Scientist: How can a nanobody grip a site that mixes greasy side chains, charges and exposed backbone, spread over helices, strands and loops? The target is tetraacyldisaccharide 4'-kinase from Vibrio ishigakensis, or possibly one domain of it.

Target sequence: MAINLVTGEKKPVTELGTLAAIAAIGHPPRFFNTLEQMHAEVLVTKGFTDHKALSADDIKPLMKETQSLIMTEKDAVKCRDFAEDNWWYLPVSANISQENTKTVLDKINEVLKEYGS

Starting nanobody, numbered sequentially: QVQLVESGGGLVQAGGSLRLSCAVSGRILRNYALGWFRQAPGKEREFVATITWIEGKTLYADSVKGRFTISRDTAKNMVFLQMNSLKIEDTALYYCAVALNIPDDISELLGFVQYWGQGTQVTVSS

Colleague: It has to cover nonpolar surface without stranding polar groups. All structures and binding outcomes here come from a prediction model, not from measurement. Each step mutates the parent sequence, the best nanobody so far.

Scientist: What does N101G in CDR3 do?

Colleague: It is predicted to diminish binding. N101 rests against target K46 and hydrogen-bonds to the backbone of target G47. Glycine has no side chain to do this, and no reliable pose emerges.

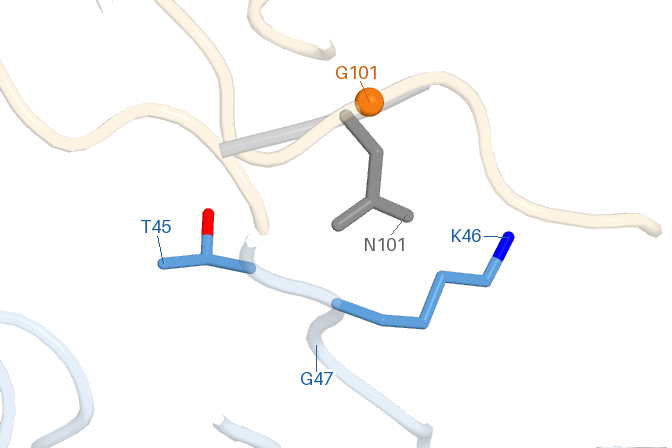
N101G beside target T45, K46 and G47, with the old side chain gray, the new orange and target residues blue. Dashes in these pictures mark polar contacts in a single prediction; the discussion ignores those that don't recur across predictions.

Scientist: And G111I with Y115L, both in CDR3?

Colleague: Computed binding goes down. G111 only grazes target P28 and P29, while Y115 hydrogen-bonds to target E36, which leucine's side chain cannot do. The variant's placement is uncertain, and either mutation could be responsible.

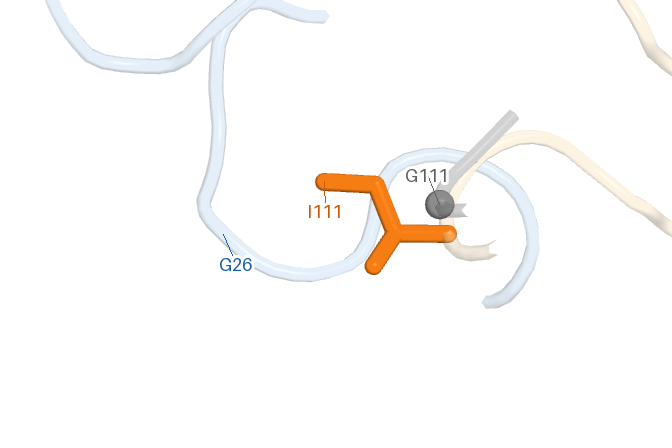
G111I near target G26.

Scientist: What about Q114H in CDR3?

Colleague: Predicted affinity is about the same. Histidine keeps glutamine's packing on target P29 but loses the hydrogen bond to target N33, so that bond seems dispensable. The parent sequence stays.

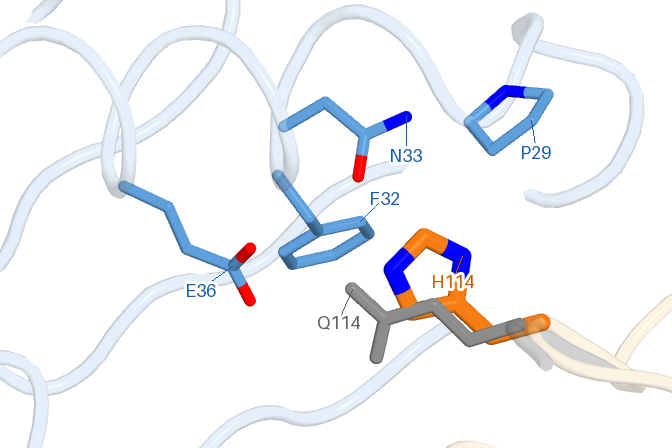
Q114H with target P29, F32, N33 and E36.

Scientist: How do T52I and K57S in CDR2 fare together?

Colleague: Computed binding hardly moves. Neither position touches the target consistently, before or after, and the pair is not kept.

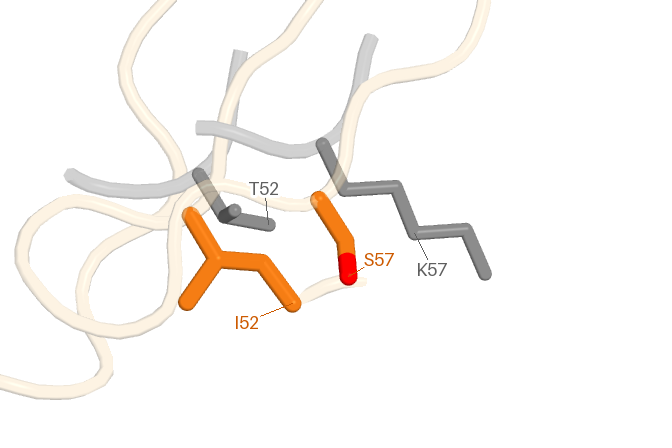
T52I and K57S, with no target residue close enough to draw.

Scientist: What happens with N101D?

Colleague: Predicted affinity is lower, and the model finds no convincing pose. Aspartate resembles asparagine in shape but cannot donate a side-chain hydrogen bond. Together with the glycine result, this suggests the backbone of target G47 needs a donor.

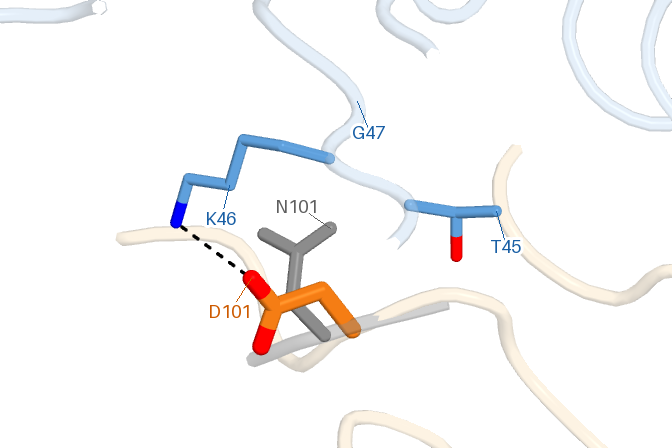
N101D beside target T45, K46 and G47.

Scientist: And L29D in CDR1 with D104N in CDR3?

Colleague: The pair is predicted to diminish binding. L29 brushes target V42, L43 and T45, a largely nonpolar setting for a new charge, and neutralizing D104 removes the charge that pairs with target K52. With no dependable pose, either could be the cause.

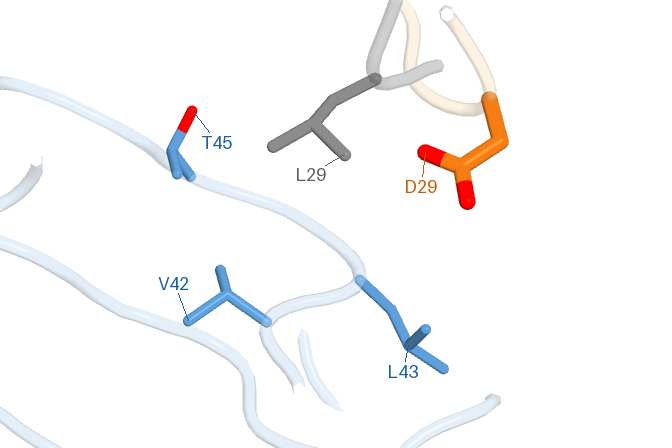
L29D near target V42, L43 and T45, with the variant laid onto the earlier design's pose.

Scientist: What does N31I in CDR1 do?

Colleague: Computed binding goes down. N31 lies against target V44 and T45 and hydrogen-bonds to the latter's backbone. Isoleucine has no polar group to offer, but its placement is unresolved, so the cause is uncertain.

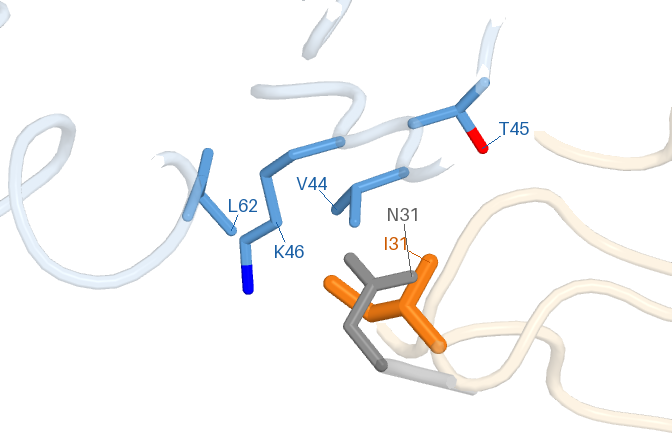
N31I with target V44, T45, K46 and L62.

Scientist: And N31T with G111N?

Colleague: This step is predicted to boost binding, and both mutations enter the parent sequence. T31 keeps the contact with target V44 and the bond to the target T45 backbone. N111 makes a backbone hydrogen bond with target H27, and the nanobody's L29 settles onto target L43. Neither mutation can be credited alone.

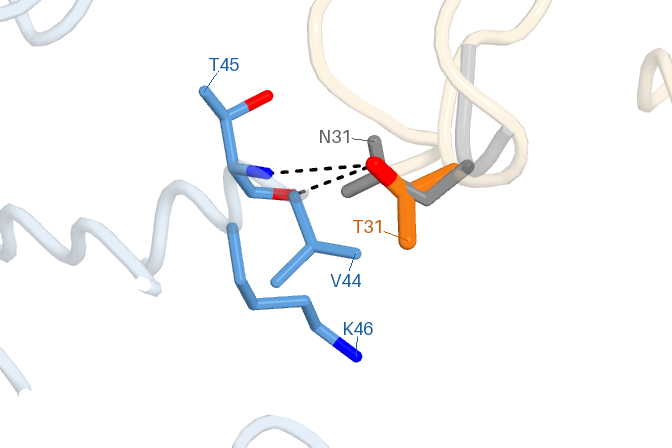
N31T beside target V44, T45 and K46.

Scientist: What about L29F in CDR1?

Colleague: Predicted affinity is higher, so F29 is carried forward. Leucine covers target L43 and V44, whereas the ring spans V42 through T45, probably burying more nonpolar surface. The nanobody's N111 also gains a hydrogen bond to target H27.

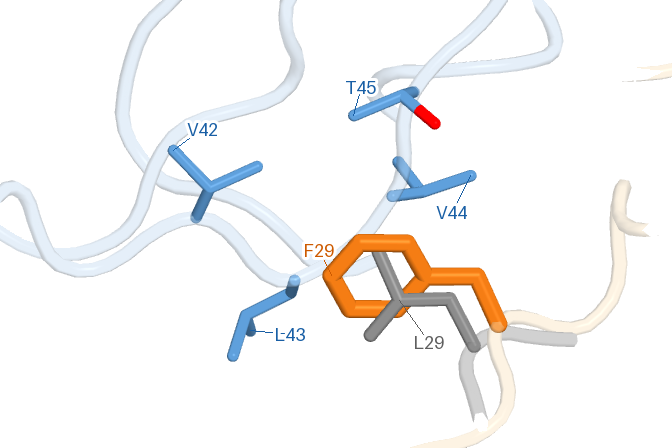
L29F with target V42, L43, V44 and T45.

Scientist: How does Y115R fare?

Colleague: Computed binding goes down. Arginine replaces tyrosine's hydrogen bond to target E36 with a salt bridge and also bonds to target N33. However, the nanobody's N111 loses hydrogen bonds to target H27 and the G26 backbone. The new charge pair may not repay the cost of shedding water.

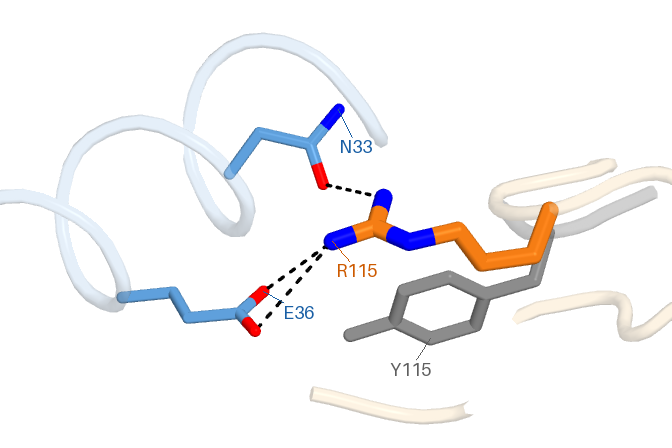
Y115R with target N33 and E36.

Scientist: And T31K?

Colleague: Predicted affinity is lower. Lysine gives up threonine's contacts with target V44 and T45 and lies against target K46 and L62, while the nanobody's F29 slips off target V44. Repulsion between the two lysines is a plausible cause.

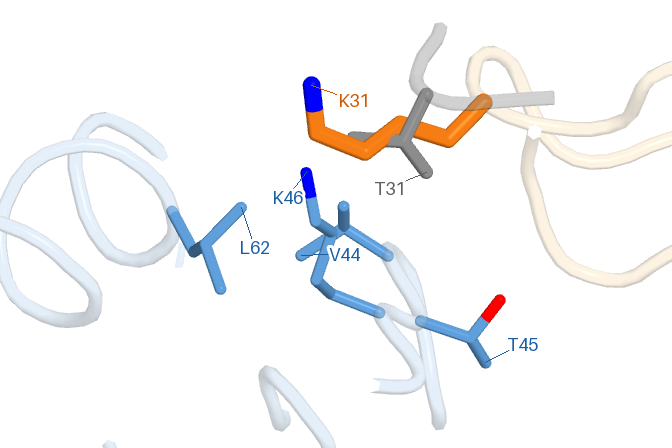
T31K with target V44, T45, K46 and L62.

Scientist: What does F112W in CDR3 do?

Colleague: It is predicted to diminish binding sharply. Tryptophan keeps phenylalanine's contacts with target G47, F48 and T49 but loses P28. The nanobody's R30 gains a bond to the target P61 backbone, but its D104 salt bridge and N111 bonds to target G26 and H27 disappear. The larger ring may displace CDR3.

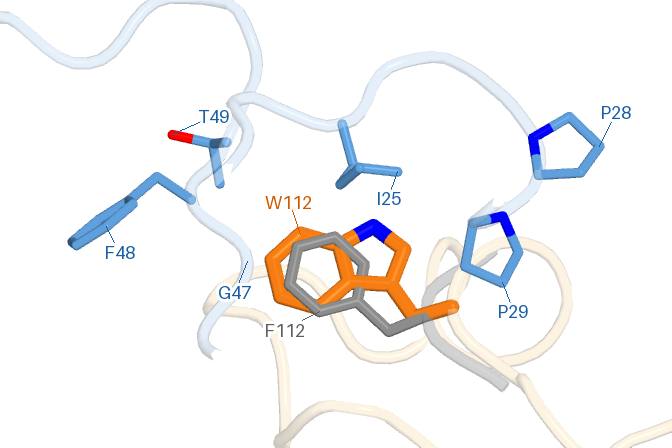
F112W with target I25, P28, P29, G47, F48 and T49.

Scientist: And F29W?

Colleague: Predicted affinity is far lower. Both rings touch target V42 through T45, so the contacts do not explain the drop.

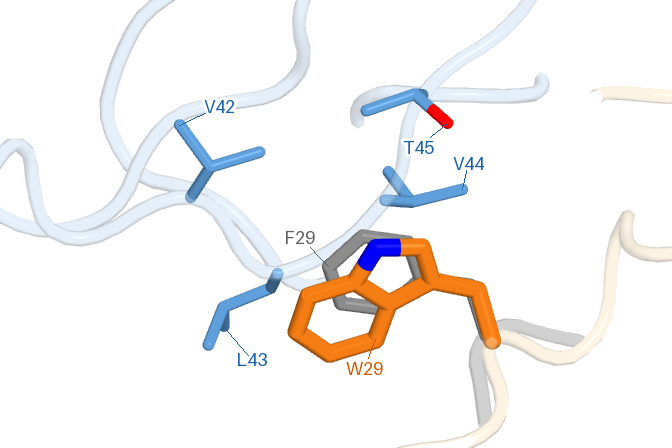
F29W with target V42, L43, V44 and T45.

Scientist: What happens with Q114Y?

Colleague: Computed binding goes down steeply. Tyrosine keeps glutamine's contacts with target P29 and N33, adds packing on F32 and N33, and hydrogen-bonds to E36. Yet the nanobody's framework Q1 loses its backbone bond to target E36, and N111 loses bonds to target G26 and H27. The extra bulk may unseat its neighbors.

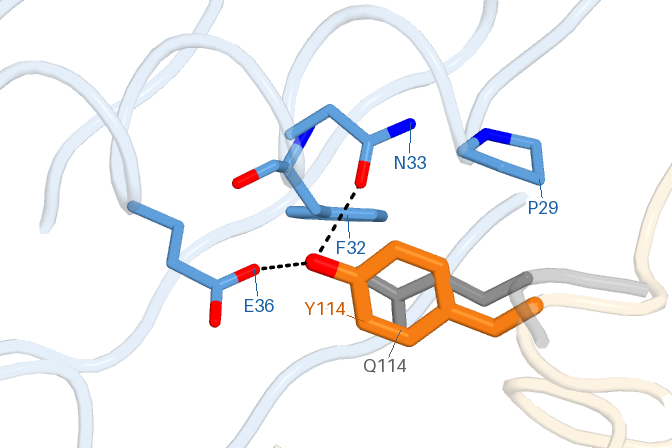
Q114Y with target P29, F32, N33 and E36.

Scientist: What about P103I in CDR3?

Colleague: Predicted affinity is much lower. Proline only skims target T49, and isoleucine skims both G47 and T49. The nanobody's Q1 gains a bond to target E36, but D104 loses its salt bridge to target K52, and N111 loses bonds to target G26 and H27. Proline's rigid ring probably helps shape the loop.

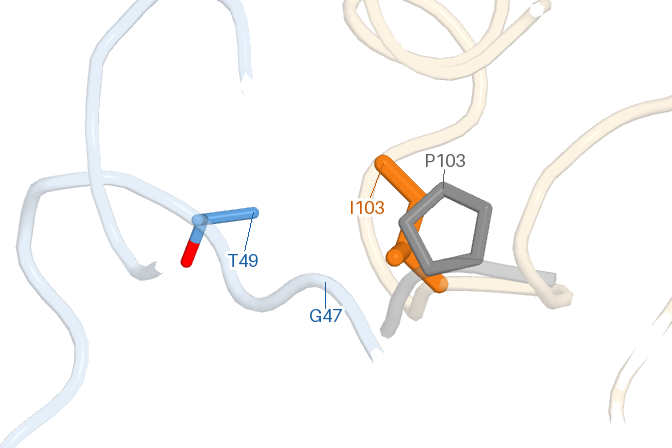
P103I near target G47 and T49.

Scientist: And L100V in CDR3?

Colleague: Computed binding goes up, and V100 joins the parent sequence. Leucine touches target P28, P29 and F32, and valine only F32, but the nanobody's N101 now packs on target G47. The shorter side chain may let the loop sit closer. N111 loses bonds to target G26 and H27 here too, so that loss alone is unlikely to explain the earlier drops.

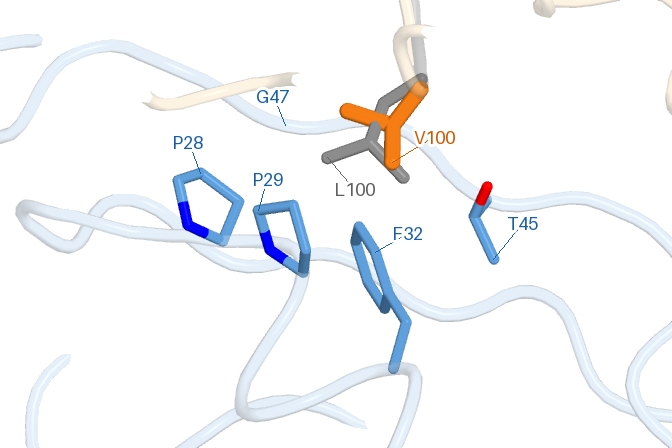
L100V with target P28, P29, F32, T45 and G47.

Scientist: What does N111L do?

Colleague: Predicted affinity is essentially unchanged, and N111 stays. The backbone hydrogen bond with target H27 survives, suggesting it does not need asparagine. Leucine adds contact with the target's V111, while the nanobody's F112 loses target T49.

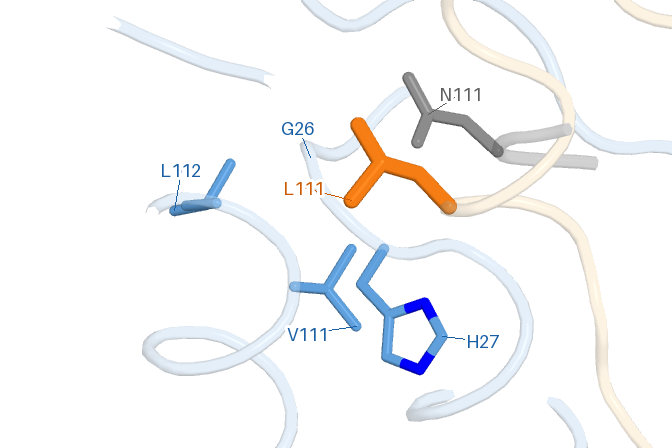
N111L with target G26, H27, V111 and L112.

Scientist: And T31L?

Colleague: Computed binding holds level, so T31 remains. Leucine keeps target V44 and adds K46 but drops the bond to the T45 backbone, and the nanobody's R30 loses its bond to the target L62 backbone. Packing may compensate, so polarity is apparently not essential here. Why isoleucine fares poorly is unclear, though its parent sequence differs.

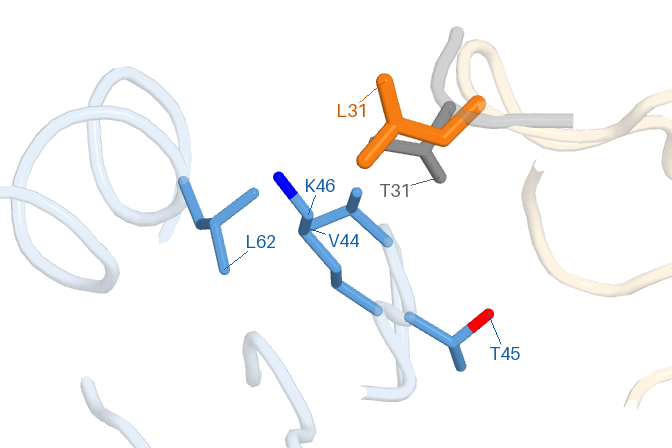
T31L with target V44, T45, K46 and L62.

Scientist: Which design is best overall?

Colleague: The one carrying L29F, N31T, L100V and G111N. Its predicted affinity is far higher than at the start, and its interface is modelled with confidence.

Final nanobody: QVQLVESGGGLVQAGGSLRLSCAVSGRIFRTYALGWFRQAPGKEREFVATITWIEGKTLYADSVKGRFTISRDTAKNMVFLQMNSLKIEDTALYYCAVAVNIPDDISELLNFVQYWGQGTQVTVSS

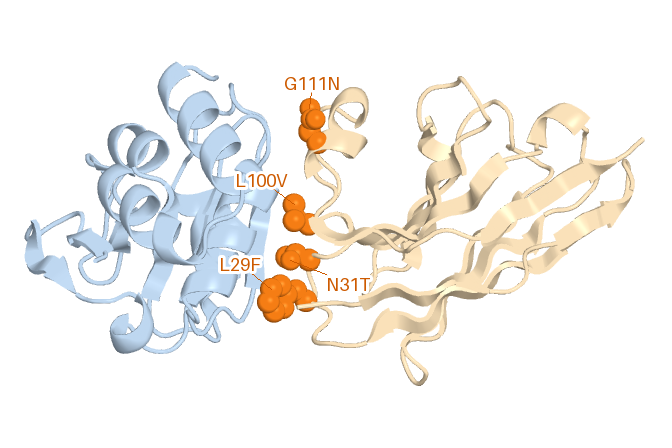
The final complex, with the target pale blue, the nanobody pale orange and side chains that differ from the start as orange spheres.

Scientist: So what does this target want from a binder?

Colleague: The predictions favor closely fitted nonpolar side chains: phenylalanine at nanobody position 29 across target V42 to T45, phenylalanine at 112 against target P28 and G47 to T49, and a compact valine at 100 on target F32. Among polar contacts, they favor asparagine at 101 for the target G47 backbone and tyrosine at 115 for target E36. Proline at 103 appears to support the loop, and the D104 salt bridge to target K52 looks worth keeping, though no step isolates it.

Nanobody position 31 accepts threonine or leucine, 111 asparagine or leucine, and 114 glutamine or histidine. The predictions argue against tryptophan at 29 or 112, tyrosine at 114, glycine or aspartate at 101, isoleucine or lysine at 31, and arginine at 115. An added contact seems to help only when the surrounding fit survives.